The target was a protein kinase domain protein from Clostridium.

Target sequence: MSKLYGDYYSGIDVINLKFIGQGTQGKVYFLPPNKVIKIFHSNRSCKDQFYILECAKNSRFFPKVYKHDDYSIVMDFVPGVNLRDYLAKNKLSKKLAFELVELVCEFERLGFTRLDIRAPHIFVQADESIIAIDPRKTFHIVQKYPKKILGTLRKFGYLDQFFSLIKNKYSDKYSHWKNL

Starting minibinder sequence: MNIPDFGGFEGPEYPNPKKQIKNFREIAEELLKYAKDADPKERKLYREWAAMFLEQAEEIEESQ

A model of the two together, with the target as the first chain:
Amino acid sequence: MSKLYGDYYSGIDVINLKFIGQGTQGKVYFLPPNKVIKIFHSNRSCKDQFYILECAKNSRFFPKVYKHDDYSIVMDFVPGVNLRDYLAKNKLSKKLAFELVELVCEFERLGFTRLDIRAPHIFVQADESIIAIDPRKTFHIVQKYPKKILGTLRKFGYLDQFFSLIKNKYSDKYSHWKNL
Amino acid sequence: MNIPDFGGFEGPEYPNPKKQIKNFREIAEELLKYAKDADPKERKLYREWAAMFLEQAEEIEESQ
């Protein structure tokens, strides 16, 4: 059958896929049963995000990439509730507090120069593990502490509790971040 | 869900809310079909994901 009537990204005809959502960089469609395809407005944005996700390909904190082309990336579907919405309805647990520190440690291990990931881009899973999505400008911008995670915790009144929870296990991070 | 950056918005943009409600309900139905043939671990996941999409559809509908 000819492919002349479809829109193809990463070898996938996307014409009948169900739209999940969109933002400034592009649109996301569901690929059943467990993947999404993100279709970018620009080749540069697509290449930049693919490069970052490829750097993180062995990390439990990022979706796995399966295919890409000039304008698309096929990756894991990431379920769950973003951190901002999660903290609006749920208490900060010890597990989530530790996961947030471990995410920042993972960014450092990967050589990311910006550690200020936004709460809406952190998705809390059913077991309270977390997945980061939409990494951007991770090597272009310098931010040495998780300013936006800490700001979100402060907004919902969990910042003192966060520091209390991490003080013993993550004393270096506690000492670094407490006075910022 | 892994939706592209929000460009400063607090949540995903849905240009056509009624169509989006239908899309989410259809995704949930499709996931439940996959769950029927899946092993126990995947079956649980697909059912949880279907419930998530239905909840999102309901939230959009209630905001209309």

All structures and changes in binding described here were computed, not measured.

## Mutant 1

Ile3→Phe replaced a binder loop residue that lay against target Ile20 and Gly21. Gln20→Thr, in the binder's first helix, replaced one that contacted target Phe19 and hydrogen-bonded to its backbone. Per the model, the pair probably lowered affinity. Phe3 only grazed target Val78, Phe123 and Ile133, and Thr20 grazed target Phe19, whose backbone bonded to binder Asn23 instead. Losing the Ile3 packing may have been the cost.

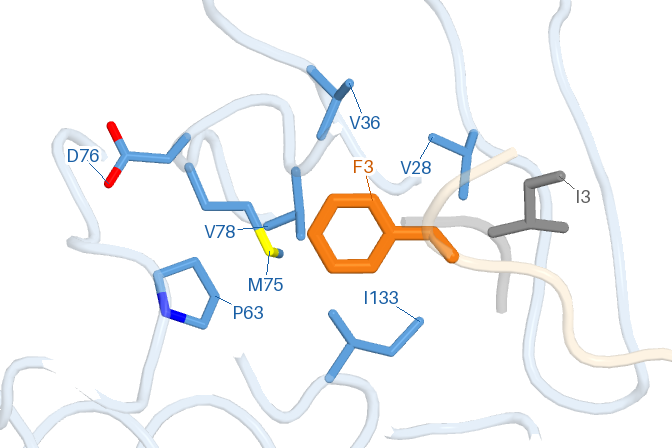
Ile3→Phe near target Val78 and Ile133, with the old side chain gray, the new one orange and target residues blue. Dashes in these pictures mark polar contacts in a single prediction; the text follows the consensus of the predictions, so the two can differ.

## Mutant 2

Asn2→Phe, Pro4→Leu and Gln20→Gly were combined. Asn2 had hydrogen-bonded to the backbone of target Asp76 and Val78, Pro4 had rested on target Gln22, Val28 and Lys38, and Gln20 had held target Phe19. Predicted affinity fell sharply as a result. The binder shifted: Phe2 met target Gly80 and Val81, Leu4 brushed target Phe123, and Gly20 made no lasting contact. Several anchors were apparently lost at once.

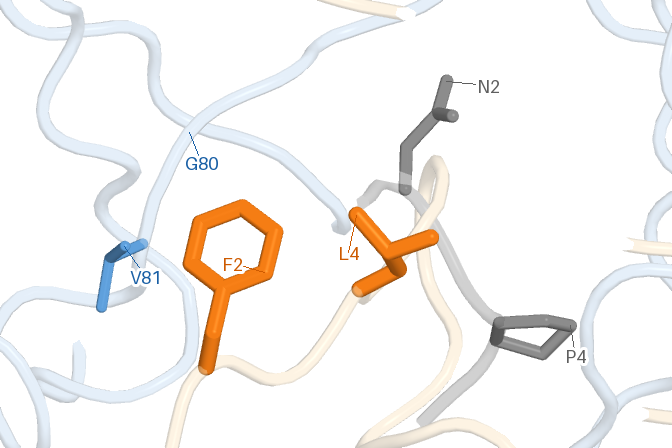
Asn2→Phe and Pro4→Leu with target Gly80 and Val81, the old binder overlaid on the new pose.

## Mutant 3

Gly7→Ala and Phe9→Ile altered the N-terminal loop, where Gly7 had skimmed target Thr24 and Phe9 had no consistent partner. In essence, they pushed predicted binding upward. In a shifted pose, Ala7 contacted target Phe77, and Ile9 settled on target Ile20, Gly21 and Val28. Binder Asp5 and Glu10 gained hydrogen bonds to target Asn82 and His121, respectively. Small and branched aliphatic groups plausibly fitted these nonpolar surfaces better, although neither mutation was tested alone. This mutant became the working design.

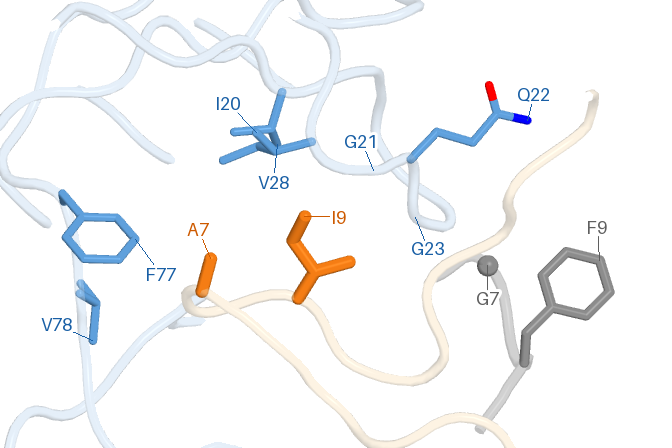
Gly7→Ala and Phe9→Ile with target Ile20, Gly21, Val28 and Phe77, the old binder overlaid on the new pose.

## Mutant 4

Gln20→Phe, Ile27→Glu and Glu30→Asn changed first-helix residues that touched, respectively, target Phe19, Lys18 with Phe30, and Pro32. The combination was likely a major setback for predicted binding. The complex could not be modelled reliably. Placing a carboxylate against the ring of target Phe30 was one possible cause.

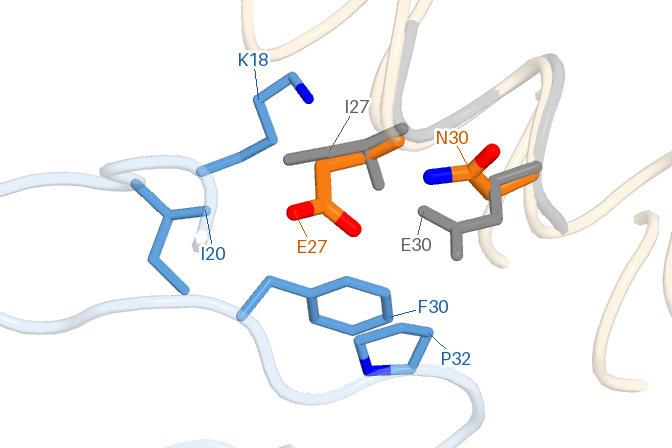
Ile27→Glu and Glu30→Asn overlaid on the earlier pose, with target Lys18, Phe30 and Pro32.

## Mutant 5

Asp5→Gly and Pro12→Val replaced loop residues that had, respectively, hydrogen-bonded to target Asn82 and brushed target Gln22. The predicted outcome was a loss of affinity. Val12 packed against target Gly21, and binder Gly8 gained a backbone bond to target Val78. However, Gly5 lost the Asn82 bond, and binder Tyr14 lost its bond to target Ile20. Removing the aspartate may have loosened the loop.

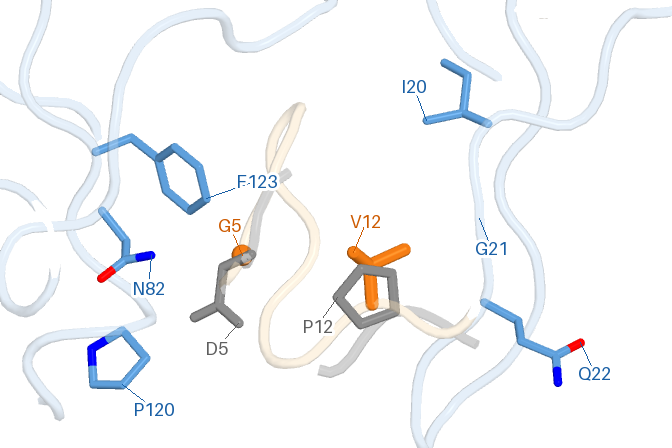
Asp5→Gly and Pro12→Val with target Gly21, Gln22 and Asn82.

## Mutant 6

Ile9→Val, Gln20→Phe and Glu30→Ser changed residues resting, respectively, on target Ile20, Gly21 and Val28, on Phe19, and on Pro32. According to the model, affinity probably dropped steeply. The pose moved, and although Phe20 covered target Phe19 through Gly21, Val9 disengaged and Ser30 scarcely reached target Pro32. The shorter side chains may have left both sites underfilled.

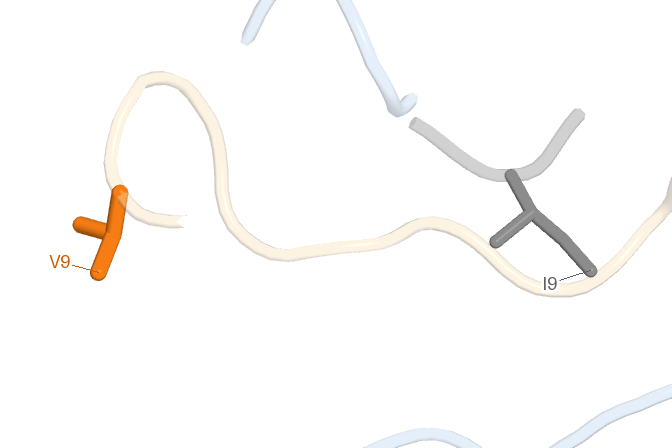
Ile9→Val, with the old binder overlaid on the new pose and no target residue close enough to draw.

## Mutant 7

Phe6→Trp and Gly8→Arg enlarged loop residues that had only light contacts, Phe6 with target Ile20 and Phe123, and Gly8 with target Val78, Phe123 and Ile133. As a result, computed affinity decreased greatly. Trp6 hydrogen-bonded to target His121, but Arg8 found no stable partner, and the displaced binder lost the contacts of Ala7 with target Phe77 and Ile9 with target Val28. The loop probably lacked room for the added bulk.

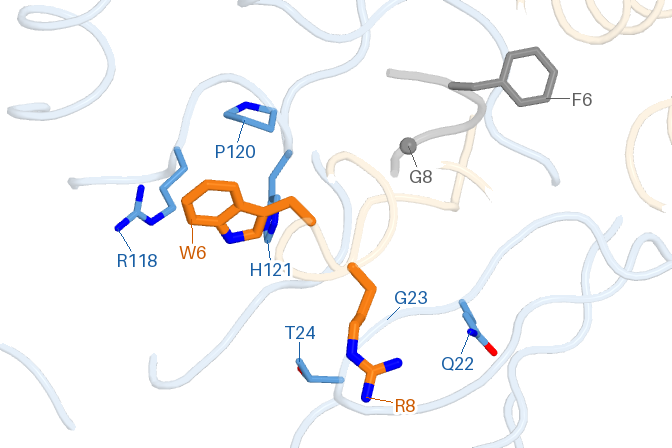
Phe6→Trp and Gly8→Arg with target Arg118, Pro120 and His121, the old binder overlaid on the new pose.

## Mutant 8

Tyr14→Met and Gln20→Met replaced residues hydrogen-bonded to the target backbone at Ile20 and Phe19, respectively. Overall, they moved predicted binding downward. Met20 lay against both target residues, but Met14 lost steady contact, and binder Asp5 and Ala7 left their partners as the pose changed. Methionine side chains could not supply those hydrogen bonds, which may have mattered.

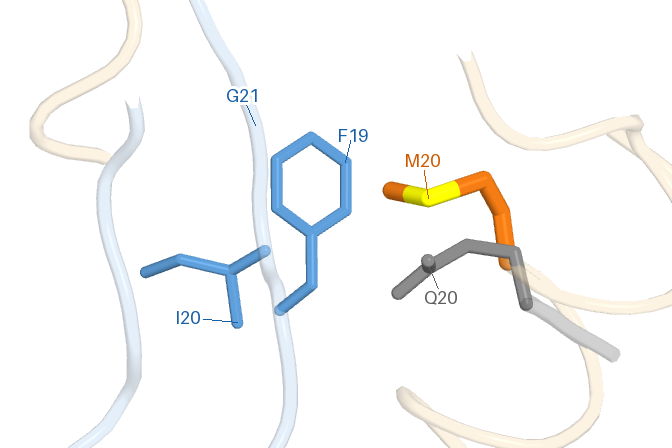
Gln20→Met with target Phe19, Ile20 and Gly21.

## Mutant 9

Pro15→Val changed a loop residue grazing target Phe19, and Tyr46→Phe a second-helix residue resting on target Pro33. The pair was likely a severe setback for modelled affinity. Both positions kept their contacts, yet the binder moved, and its Asp5, Ala7 and Ile9 lost interactions. The local contacts did not explain this, though proline may have helped shape the loop.

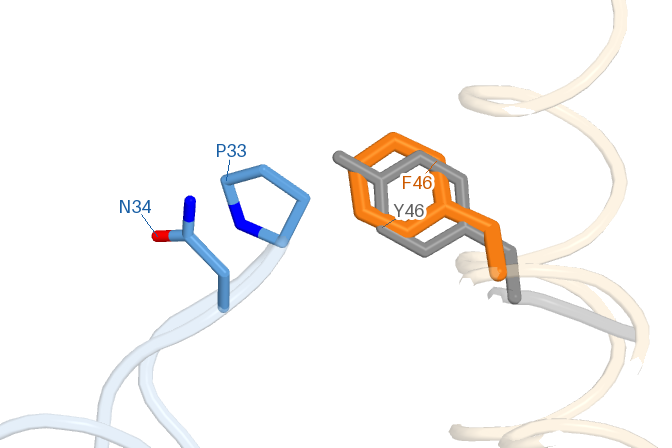
Tyr46→Phe with target Pro33 and Asn34.

## Mutant 10

Gln20→Met, Tyr46→Lys and Phe53→Trp were made together. Gln20 had held target Phe19, while in the second helix Tyr46 had contacted target Pro33, and Phe53 target Phe30 and Phe77. A large loss of affinity was predicted. No dependable pose emerged. A charge beside the proline, or a larger ring against the phenylalanines, might have disrupted the nonpolar fit.

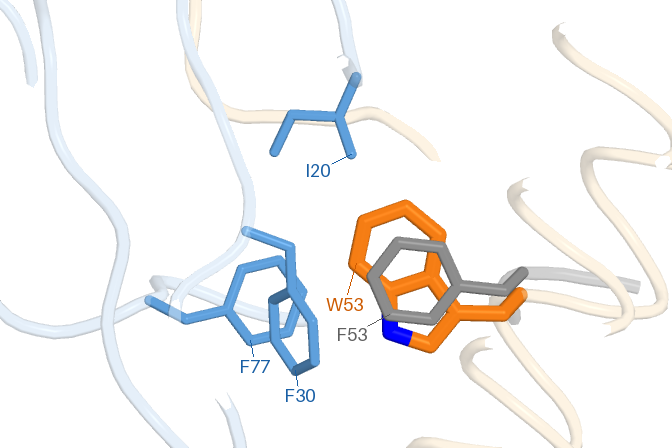
Phe53→Trp with target Ile20, Phe30 and Phe77.

## Mutant 11

Glu10→Ala was combined with Pro12→Val and Gln20→Thr. Glu10 had formed a salt bridge with target Arg118, a hydrogen bond with target His121 and a contact with target Pro120. Pro12 had brushed target Gln22, and Gln20 had bonded to target Phe19. Per the model, affinity probably rose.

Ala10 made only light contacts, including target Pro120, His121 and Asp134. Val12 packed against target Gly21, and Thr20 grazed target Phe19. Binder Gly8 and Asn23 gained bonds to the backbone of target Val78 and Phe19, respectively, while binder Tyr14 lost its bond to target Ile20. The salt bridge was evidently dispensable here, and the loop may have seated better with alanine. Val12 and Thr20 had each appeared in a less favorable mutant, so no single mutation could be credited. This became the working design.

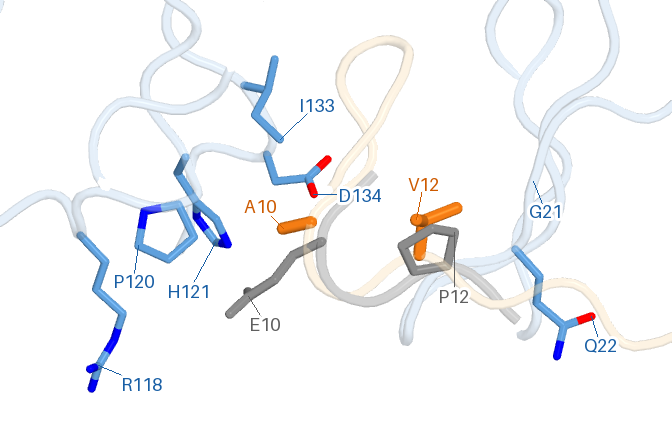
Glu10→Ala and Pro12→Val with target Gly21, Arg118, Pro120 and His121.

## Mutant 12

Pro4→Glu and Gly11→Leu replaced loop residues in faint contact with target Asp85 and Gln22, respectively. Predicted affinity consequently fell by a wide margin. Glu4 skimmed target Arg84, and Leu11 skimmed target Gln22 and Gly23. These contacts did not account for the loss; the loop conformation may have depended on the proline or glycine.

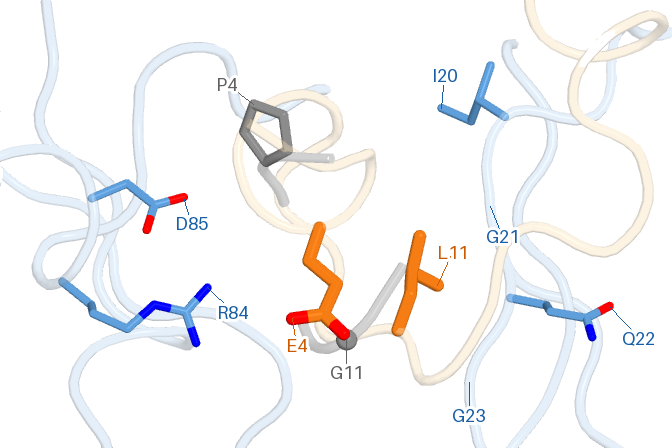
Pro4→Glu and Gly11→Leu with target Gln22, Gly23, Arg84 and Asp85.

## Mutant 13

Gly11→Leu was joined by Val12→Ile and, in the second helix, Glu48→Leu. Val12 had rested on target Gly21, while Gly11 and Glu48 had brushed target Gln22 and Ala126, respectively. In short, the mutations drove predicted binding down. Contacts at all three positions were essentially unchanged. Leu11 was shared with the previous mutant, hinting that this position preferred glycine's backbone freedom.

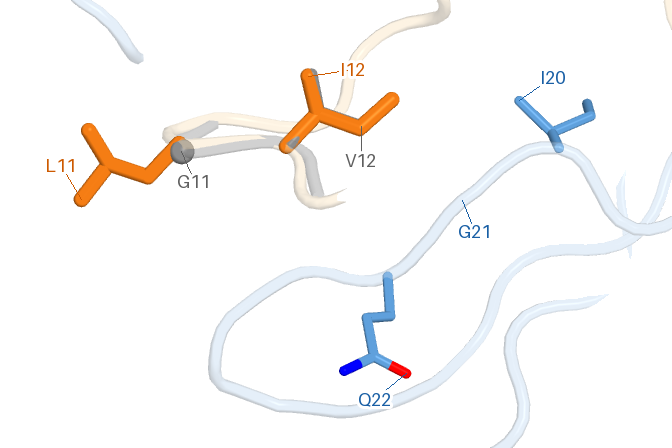
Gly11→Leu and Val12→Ile with target Ile20, Gly21 and Gln22.

## Mutant 14

Glu30→Ile and Leu31→Asn altered the first helix, where Glu30 had touched target Pro32, and Leu31 target Phe30 and Pro33. This was likely a substantial setback for computed affinity. The binder could not be placed with confidence. A polar amide was presumably a poor substitute for leucine against these nonpolar rings.

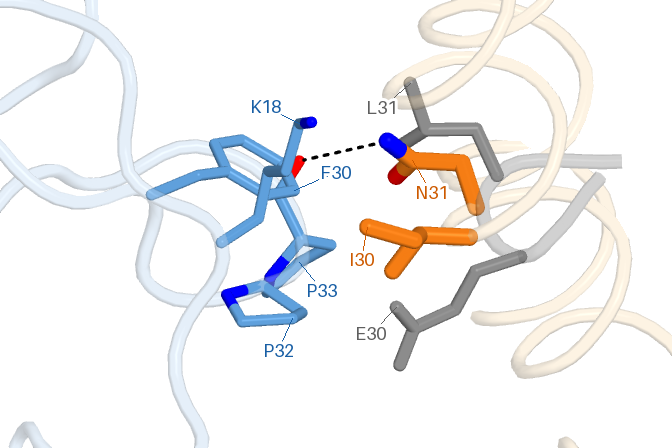
Glu30→Ile and Leu31→Asn with target Phe30, Pro32 and Pro33.

## Mutant 15

Glu30→Leu, Tyr34→Asp and Phe53→Ile spanned both helices. Glu30 had contacted target Pro32, Tyr34 target Pro32 and Pro33, and Phe53 target Ile20, Phe30 and Phe77. The predicted outcome was a heavy loss of affinity. In an altered pose, Leu30 disengaged, while Asp34 and Ile53 barely reached target Pro33 and Phe77, respectively. Removing two aromatic rings probably stripped away much of the helices' packing surface.

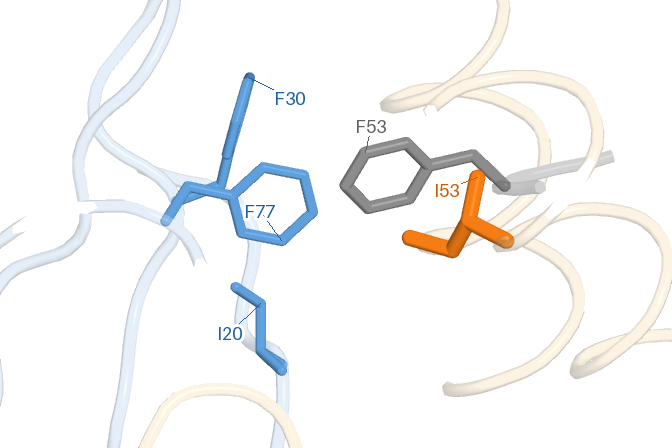
Phe53→Ile with target Ile20, Phe30 and Phe77.

## Mutant 16

Ile9→Asp, Phe24→Tyr and Phe53→Tyr added polarity. Ile9 had lain against target Gly21 and Val28, both phenylalanines against target Ile20, and Phe53 also against target Phe30 and Phe77. The model indicated that affinity probably declined sharply. It gave no trustworthy pose, perhaps because burying a charge and two hydroxyls against nonpolar surfaces was too costly.

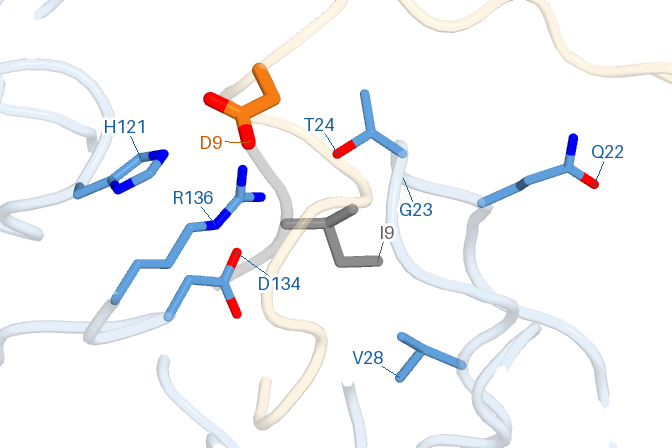
Ile9→Asp overlaid on the earlier pose, with target Val28, Asp134 and Arg136.

## Mutant 17

Tyr14→Phe and Tyr46→Met replaced residues resting on target Gly21 and Pro33, respectively. As a result, predicted affinity decreased markedly. Both new side chains kept those contacts, which left the loss unexplained.

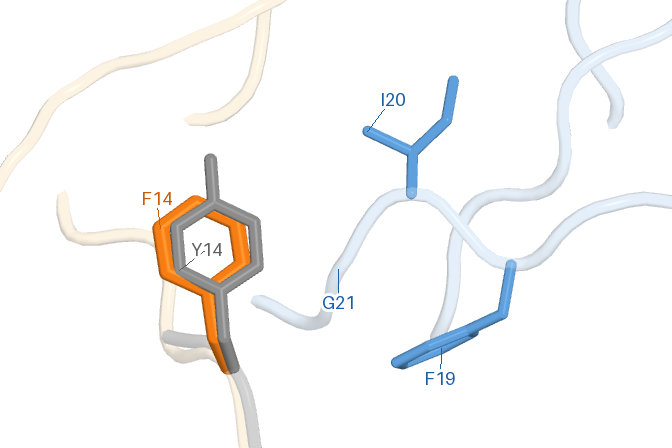
Tyr14→Phe with target Phe19, Ile20 and Gly21.

## Final design

Mutant 11 was the best design, carrying Gly7→Ala, Phe9→Ile, Glu10→Ala, Pro12→Val and Gln20→Thr. Its interface was modelled with confidence, and it was predicted to bind far better than the starting design.

Final sequence: MNIPDFAGIAGVEYPNPKKTIKNFREIAEELLKYAKDADPKERKLYREWAAMFLEQAEEIEESQ

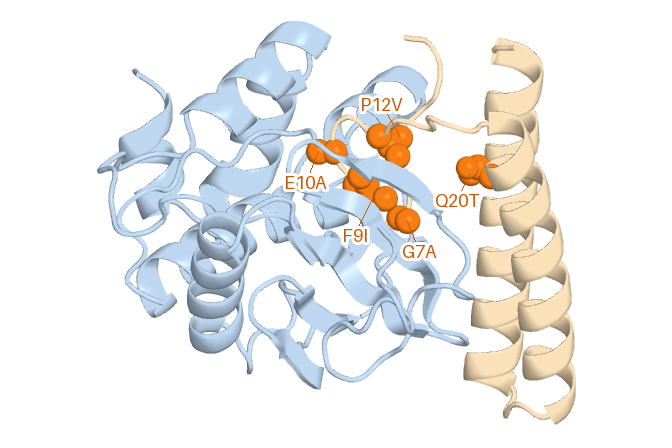
The final complex, with the target pale blue, the binder pale orange and side chains differing from the start as orange spheres.

The predictions favored a binder loop with compact nonpolar side chains: Ala7 on target Phe77, Ile9 on target Gly21 and Val28, and Val12 on target Gly21, alongside a small Ala10. Hydrogen bonds secured this loop, from Asp5 to target Asn82 and from the backbones of Gly8 and Glu13 to target Val78 and Gln22.

On the helices, the favored design placed Phe24, Ile27, Leu31 and Phe53 over the nonpolar patch formed by target Ile20, Phe30 and Phe77. Its aromatic Tyr34, Tyr46 and Trp49 covered target Pro32, Pro33 and Pro79, while Glu26 paired with target Lys18 and Asn23 bonded to the backbone of target Phe19.

Because mutations were always tested in groups, the cautions remained inferences. The predictions disfavored polar or charged groups at binder positions 9, 27 and 31, bulk at 8 and 11, and replacement of Pro4, Asp5, Tyr14, Pro15, Glu30, Tyr46 or Phe53.